# A nanobody against the UPF0250 protein HKO88_09215

The starting design is a nanobody that lies across strands, a helix and neighbouring loops of the UPF0250 protein HKO88_09215 from a Xanthomonadales bacterium. All structures and effects on binding described here come from computer prediction, not from experiment.

Target: MASVNPPKNTQNEQETLFEFPCKFPVKAMGRDEKSLEALVTGIVLRHAELWMDEPVTTIPSSSGTYLSVTVTIEATSKPQLDRIYQDLTDCEQVLIAL

Starting nanobody: EVQLQASGGGLVQAGGSLRLSCAASRSLSSFPRFGWYRQAPGKQRELVASILIFGSKAYPDSVKGRFAISRDNAENTVYLQMNSLKPEDTAVYYCNTEDSDTRQFWGQGTQVTVSS

Computed backbone of the complex, before any changes:
């Protein structure tokens, strides 16, 4: 039997101006380790391309205890973003992905 | 540009609950993420909850299981439900959003005081 499209989570698609593809700054925070930026970048770019070749940025927290890594991507779907954030959350060195 | 107004703070006994609200001056749908932060006297501002425009939520271990972020797009409002409050949760709570160009917008804080 021919199938219709599978059910979607229409909330996200109808409740945002973010239509895919879109510019999306993926951010991850972790302790100040030499490898954090490379780990985060590697995870994100496994699933996405940088938005217009924007450089990955890393900034310290105000006290310097943590680093915030931003990888701005061309996001192409919600499942893509979900995979990125799951992998970031699974990374021990990443304390919070946001 | 967006203006954020945080409210719902107050004095509560340990073990109690509060719900904070962050009303935005325009639609939430153009912002990739919202967050709640807190700052106690003499301490750094720290993230306590975030929600992505696509629904994913994150919490630091210090509040995981006790705090819940949610959003109501019809009311342009983001909430923080705080349960099982501890004196250590005493702080000024701020809501925040960030646009796709990473410009940050902060609300005024609302004081939460948890008595022992």

Residues are numbered sequentially along each chain, without an antibody scheme. In CDR1, Pro32 rests on the target's Phe18, Phe24 and Pro25, while Arg33 hydrogen-bonds to the backbone of target Pro25 and Leu98. CDR2 sets Leu52 against the target's Tyr85 and Leu98, and Phe54 among its Phe18, Phe20, Phe24, Lys78 and Leu81. In CDR3, Glu98 and Asp101 form salt bridges with target Lys27 and Lys23, respectively. The framework adds contacts with the target's Ser63, Ile96 and Leu98.

Each candidate is built from, and compared with, the best design so far, called the reference. Edits are always to the nanobody.

## The Lys23 strand and the aromatic patch

The first candidate changes serine 100 to alanine in CDR3, where the serine lies against target Lys23 and hydrogen-bonds to its backbone. The edit is predicted to be neutral, so the reference stands. Alanine keeps the packing without the hydrogen bond, which suggests that this bond contributes little.

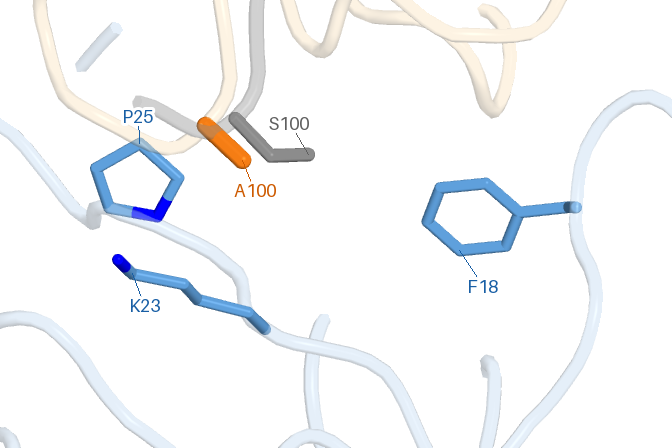
Serine 100 to alanine beside target Lys23 and Pro25, with the old side chain gray, the new one orange and target residues blue. These views use one predicted model apiece and draw its polar contacts as dashes; the text goes by what most predictions agree on, which may be fewer bonds.

Three CDR2 edits come together: serine 50 to threonine, isoleucine 53 to serine and phenylalanine 54 to tyrosine. Ser50 touches target Leu98, Ile53 grazes Phe24, and Phe54 occupies the largely hydrophobic patch around Phe24 and Leu81. The set is predicted to diminish binding and is dropped. Thr50 keeps its contact and Ser53 only brushes the target, while Tyr54 gains Tyr85 but loses Phe18 and Phe20. Added polarity may suit this patch poorly, though no single edit can be blamed.

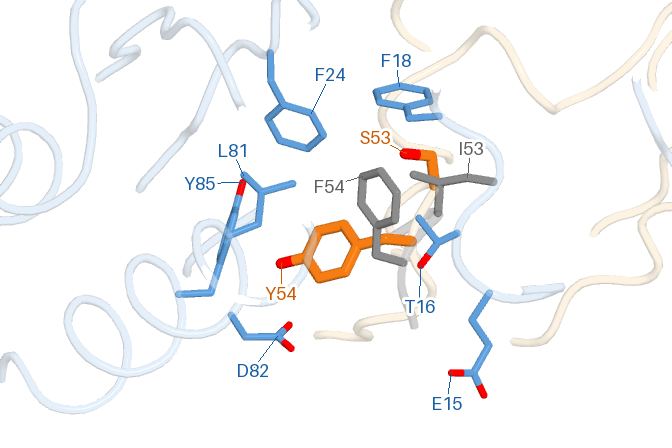
Phenylalanine 54 to tyrosine and isoleucine 53 to serine, with target Phe18, Phe24, Leu81 and Tyr85.

In CDR1, a candidate combines serine 29 to glycine, phenylalanine 31 to leucine and proline 32 to tyrosine. The first two residues only skim the target's loop around Phe18, whereas Pro32 sits on Phe18, Phe24 and Pro25. The prediction is deleterious, leaving the reference unchanged. Gly29 remains marginal and Leu31 makes no lasting contact. Tyr32 keeps the proline's partners and bonds to the target's Lys23 backbone, but Ser100 loses its own bond there and Ser50 leaves target Leu98. The large ring may crowd the site, or glycine may loosen the loop.

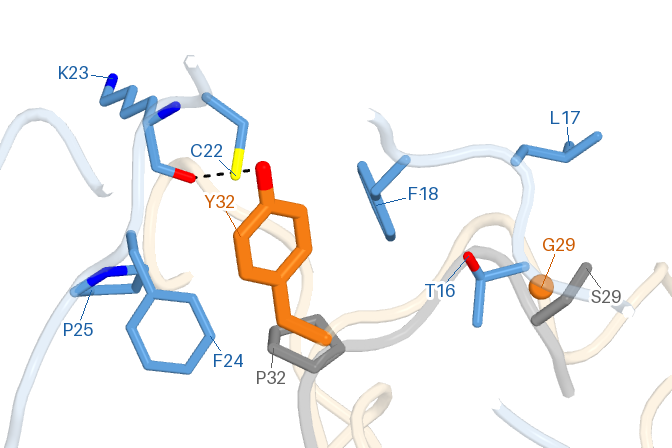
Proline 32 to tyrosine and serine 29 to glycine, near target Phe18, Lys23, Phe24 and Pro25.

Isoleucine 53 to valine trims a CDR2 residue that hardly reaches target Phe24. This edit is predicted to boost binding, and the candidate becomes the reference. Val53 packs against target Phe18, so the shorter branched side chain probably fits better beside that ring while keeping the contact nonpolar.

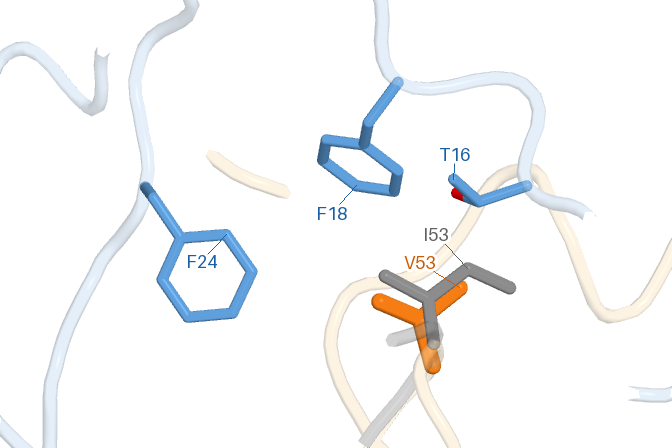
Isoleucine 53 to valine, with target Thr16, Phe18 and Phe24.

## The helix face and the Ile96 strand

Serine 56 to tryptophan puts a large ring at a CDR2 position with no consistent target contact. It is predicted to be beneficial and is carried forward. Trp56 lies on Tyr85 and Gln86 of the target's helix, and Ala58 now meets target Ile96. Covering this helix surface with a broad indole apparently outweighs the contacts lost by Ser29, Arg45 and Ser50, with target Leu17, Ser62 and Leu98 respectively.

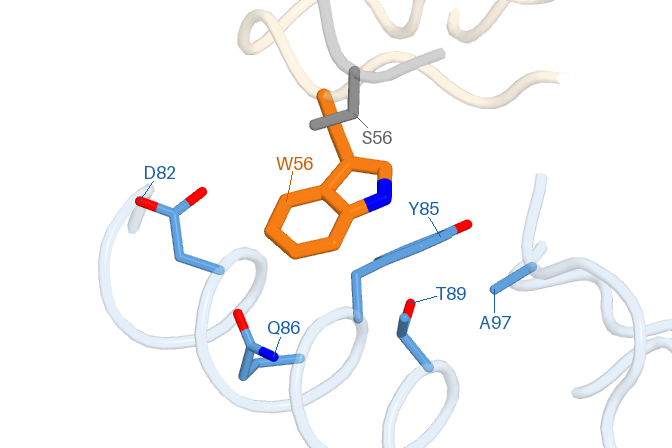
Serine 56 to tryptophan, with target Asp82, Tyr85, Gln86 and Thr89.

Alanine 58 to serine adds a hydroxyl to the CDR2 residue resting on target Ile96. Predicted binding is essentially unchanged, and alanine stays. Ser58 keeps that contact and hydrogen-bonds to the backbone of target Ala97, while Ser29 regains target Leu17. The new bond may only repay the cost of taking the hydroxyl out of water.

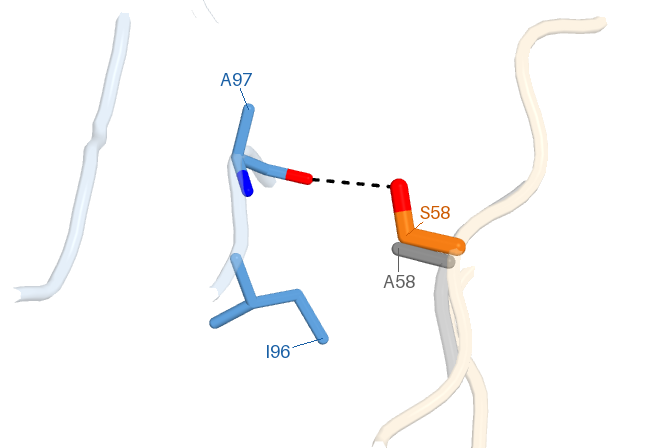
Alanine 58 to serine beside target Ile96 and Ala97.

## The Leu17 loop and the hydrophobic centre

Serine 29 to leucine enlarges a CDR1 residue that lightly touches the target's Glu15, Leu17 and Phe18. The predicted effect is neutral, and the edit is not kept. Leu29 does settle on target Leu17, but a contact with a peripheral, possibly mobile loop may be worth little.

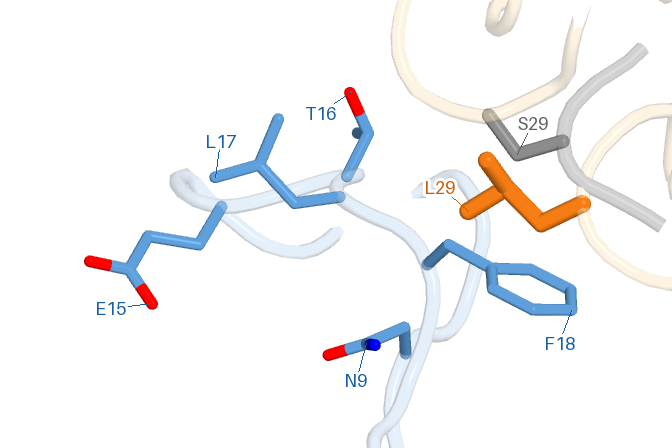
Serine 29 to leucine, near target Glu15, Leu17 and Phe18.

Leucine 52 to methionine alters the CDR2 side chain lying against target Tyr85 and Leu98. It is also predicted to be neutral, so leucine remains. Met52 holds both partners, and framework Leu47 picks up target Leu98. A nonpolar side chain of similar size seems to serve equally well.

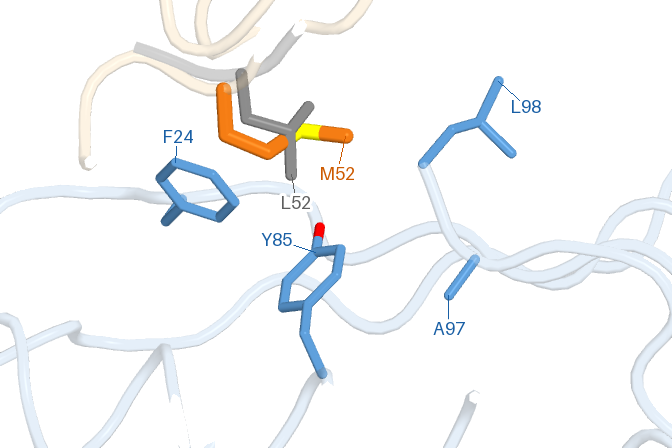
Leucine 52 to methionine, with target Phe24, Tyr85 and Leu98.

Another candidate joins phenylalanine 31 to isoleucine, valine 53 to glutamate and phenylalanine 54 to tyrosine. Phe31 grazes target Leu17, Val53 rests on Phe18, and Phe54 touches Phe24 and the helix from Lys78 to Tyr85. Together the edits are predicted to diminish binding sharply, and they are discarded. Ile31 has no stable contact, while Glu53 packs along target Thr16 to Phe18, hydrogen-bonding to Thr16 and the Leu17 backbone. Tyr54 loses target Phe24 and Asp82, Pro32 loses Pro25, and Trp56 loses Gln86. New polar bonds, and extra packing by Ser50 and Leu52, apparently cannot compensate for a disturbed hydrophobic patch.

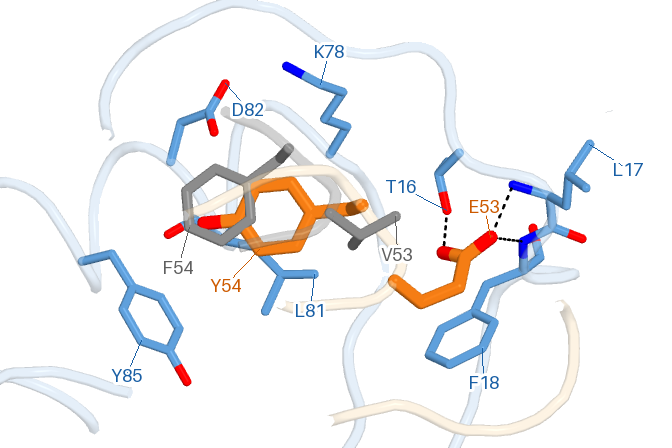
Phenylalanine 54 to tyrosine and valine 53 to glutamate, with target Thr16, Leu17, Phe18, Leu81 and Tyr85.

Leucine 52 to arginine brings a charge to the position that contacts target Tyr85 and Leu98. The edit is predicted to be strongly deleterious and is rejected. The nanobody can no longer be placed reliably, so there are no new contacts to read. Since methionine is tolerated, the likely difficulty is burying a long, charged side chain against nonpolar neighbours.

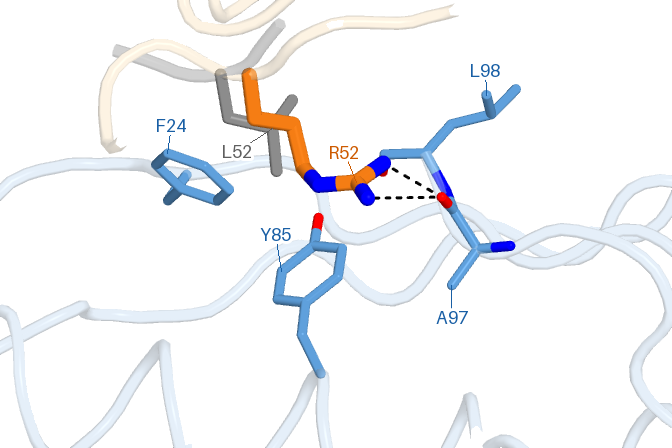
Leucine 52 to arginine, with target Phe24, Tyr85 and Leu98.

Serine 29 to arginine places the same charge in CDR1, where serine brushes target Glu15, Leu17 and Phe18. Here the prediction is neutral, and the reference holds. Arg29 lies on target Leu17 and forms a backbone-to-backbone hydrogen bond with Phe18. With leucine and arginine both tolerated, this position is probably exposed enough to be permissive.

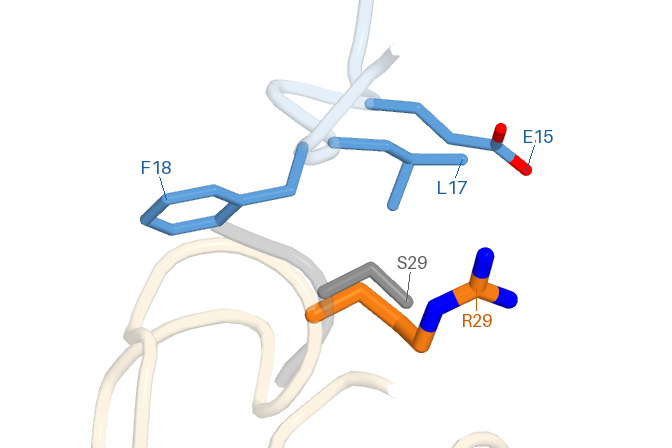
Serine 29 to arginine beside target Glu15, Leu17 and Phe18.

## Along the strand from Lys23 to Lys27

Glutamate 98 to arginine reverses the charge of the CDR3 residue that forms a salt bridge with target Lys27. Predicted binding falls steeply, so glutamate is retained. Arg98 leaves a positive charge near the lysine, which already has the nanobody's Arg33 close by. Repulsion in place of attraction is the likely cause, and added packing by Ser29 and Leu47 does not offset it.

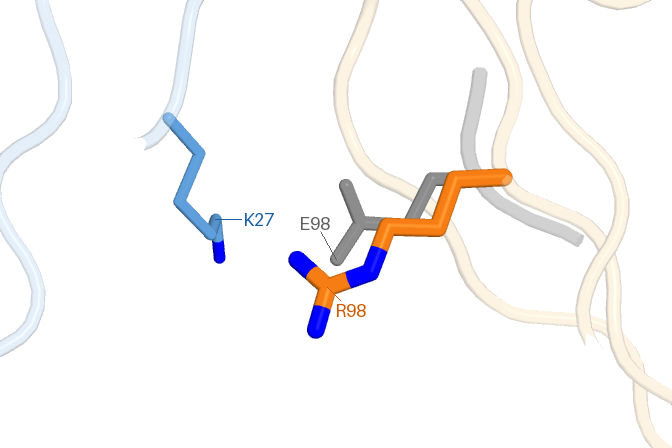
Glutamate 98 to arginine, facing target Lys27.

Serine 30 to asparagine, phenylalanine 31 to leucine and serine 100 to asparagine are tried together. The two CDR1 residues just reach target Leu17, and Ser100 packs against and bonds to Lys23. This candidate is predicted to be deleterious and is set aside. Neither Asn30 nor Leu31 holds a contact, and Asn100 keeps the backbone bond but not the packing. Leu47 gains target Leu98, while Pro32 slips off Pro25. Phe31 may help shape CDR1, although it is never changed alone.

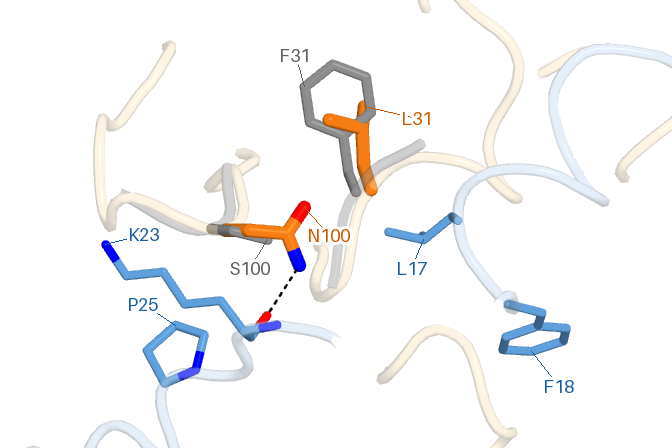
Serine 100 to asparagine and phenylalanine 31 to leucine, near target Leu17, Phe18, Lys23 and Pro25.

The next candidate carries serine 29 to leucine, proline 32 to isoleucine and serine 100 to alanine. In the reference, Ser29 skims the target's Leu17 loop, Pro32 touches Leu17, Phe24 and Pro25, and Ser100 bonds to the Lys23 backbone. The combination is predicted to boost binding and becomes the reference. Leu29 packs against target Leu17, Ile32 against Phe24 and Pro25, and Ala100 against Lys23. A branched aliphatic residue plausibly suits those two rings. However, although the edits at 29 and 100 were neutral singly, Ile32 is never tested alone, so the gain belongs to the set.

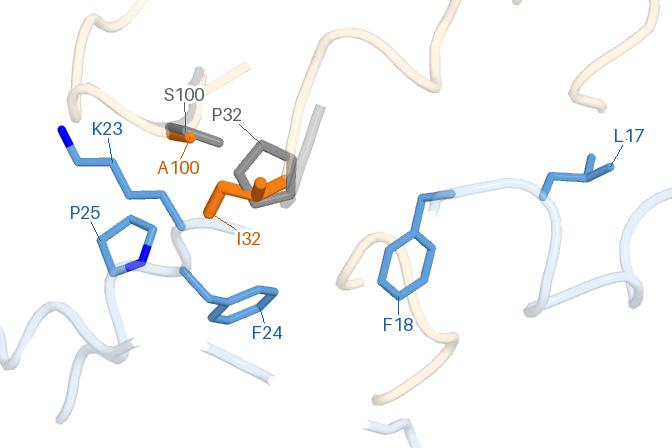
Proline 32 to isoleucine and serine 100 to alanine, with target Lys23, Phe24 and Pro25.

Isoleucine 32 to valine is then combined with alanine 100 to aspartate and aspartate 101 to serine. Ile32 covers target Phe24 and Pro25, Ala100 touches Lys23, and Asp101 pairs with that lysine's charge. No clear change in binding is predicted, and the reference stays. Val32 and Asp100 preserve the packing, Ser101 offers Lys23 a hydrogen bond in place of the salt bridge, and Leu52 gains target Phe24. Keeping an acid near the lysine may soften the exchange.

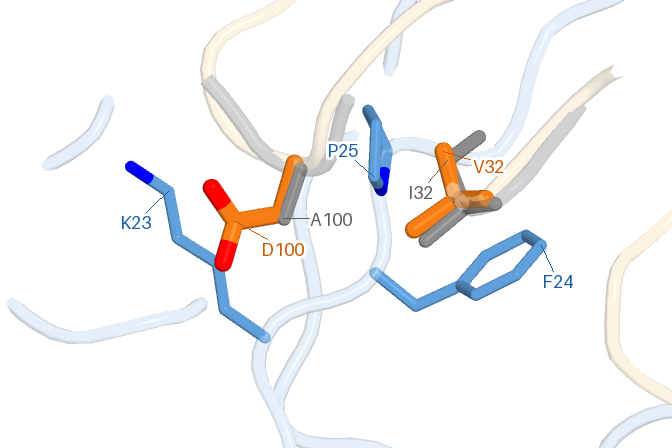
Isoleucine 32 to valine and alanine 100 to aspartate, beside target Lys23, Phe24 and Pro25.

Alanine 100 to leucine enlarges the small residue lying against target Lys23. It is predicted to diminish binding and is not adopted. The nanobody shifts, Leu100 finds no steady partner, and Asp101 loses its salt bridge. Leu52 also trades target Leu98 for Phe24. Leucine appears too bulky for the spot where serine and alanine fit.

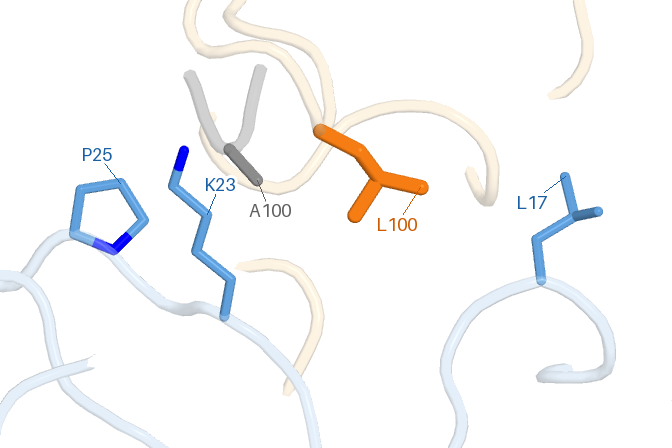
Alanine 100 to leucine, with target Leu17, Lys23 and Pro25.

## CDR2 across the helix and strand

One candidate groups tryptophan 56 to serine, tyrosine 59 to tryptophan and alanine 100 to aspartate. Trp56 covers target Tyr85 and Gln86, Tyr59 grazes Ile96, and Ala100 meets Lys23. The result is predicted to be strongly deleterious, and none of the edits is kept. In a shifted pose, Ser56 only brushes target Lys78 and Asp82, Trp59 has no lasting contact, and Asp100 makes a backbone hydrogen bond with Lys23. Phe54 loses target Lys78 and Asp82, and Ile32 loses Phe24, which Leu52 now touches. Removing the indole probably contributes, given its earlier predicted benefit on its own.

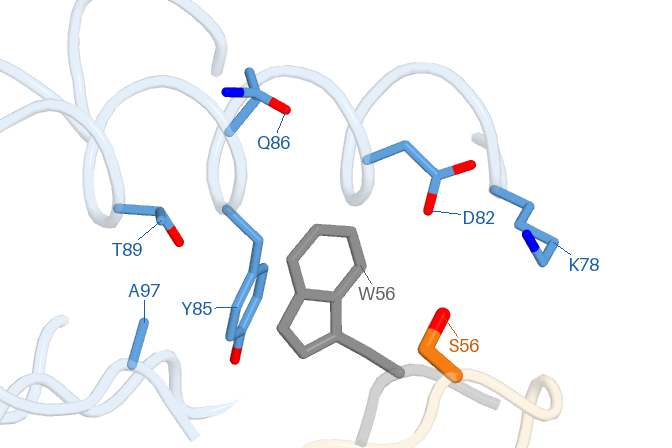
Tryptophan 56 to serine, with target Lys78, Asp82, Tyr85 and Gln86.

Leucine 52 to tyrosine, phenylalanine 54 to lysine and tryptophan 56 to threonine are made at once. All three original residues touch target Tyr85, with Leu52 also reaching Leu98, Phe54 the patch around Phe24 and Leu81, and Trp56 Gln86. A large loss of binding is predicted, so the reference stands. No dependable pose emerges. Extra bulk at 52, a charge at 54 and lost surface at 56 could each contribute.

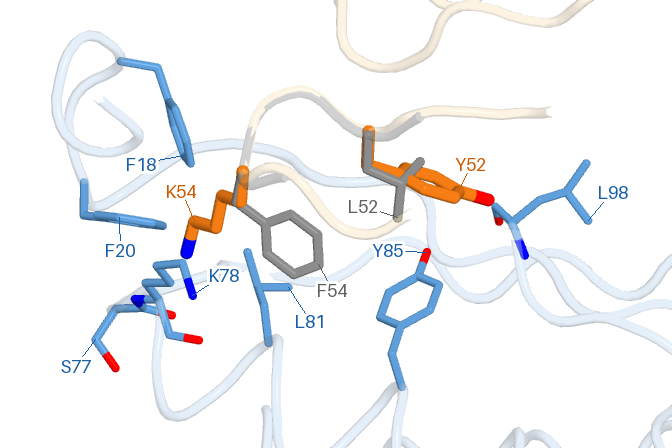
Phenylalanine 54 to lysine and leucine 52 to tyrosine, laid onto the reference's pose near target Phe18, Leu81, Tyr85 and Leu98.

Alanine 58 to leucine puts a larger nonpolar group where alanine contacts target Ile96. The edit is predicted to be deleterious and is dropped. Leu58 still touches Ile96, while Arg33 stops packing against target Lys27. These contacts do not fully explain the result, but the tolerance of serine suggests that space is limited.

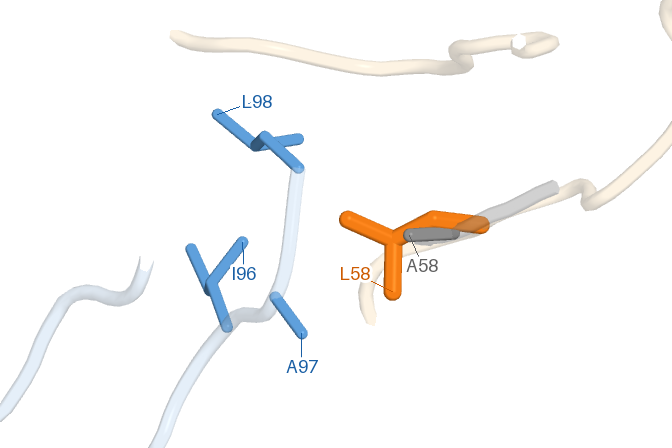
Alanine 58 to leucine, with target Ile96, Ala97 and Leu98.

## What this target wants

The best design carries Leu29, Ile32, Val53, Trp56 and Ala100. It is predicted to bind far better than the start, and its interface is modelled with confidence.

Final nanobody: EVQLQASGGGLVQAGGSLRLSCAASRSLLSFIRFGWYRQAPGKQRELVASILVFGWKAYPDSVKGRFAISRDNAENTVYLQMNSLKPEDTAVYYCNTEDADTRQFWGQGTQVTVSS

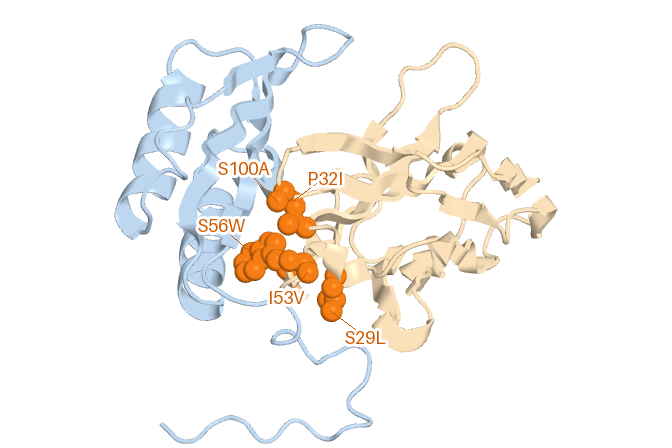
The whole final complex, with the target pale blue, the nanobody pale orange and the side chains that differ from the start as orange spheres.

The predictions favor a hydrophobic CDR2 surface: leucine or methionine at 52 against target Tyr85 and Leu98, valine at 53 on Phe18, and tryptophan at 56 over Tyr85 and Gln86. They also favor keeping Phe54 between the target's Phe24 and its helix, although that residue is only ever replaced alongside others. In CDR1, isoleucine or valine at 32 suits target Phe24 and Pro25, beside the unedited Arg33 and its bonds to the target backbone, while position 29 is permissive.

Around this centre, the predictions favor the acid at nanobody position 98 facing target Lys27, an acidic or hydrogen-bonding partner for Lys23, and small residues at 58 and 100. They argue against arginine at 52 or 98, leucine at 58 or 100, and trading nonpolar contact in CDR2 for polar or charged groups.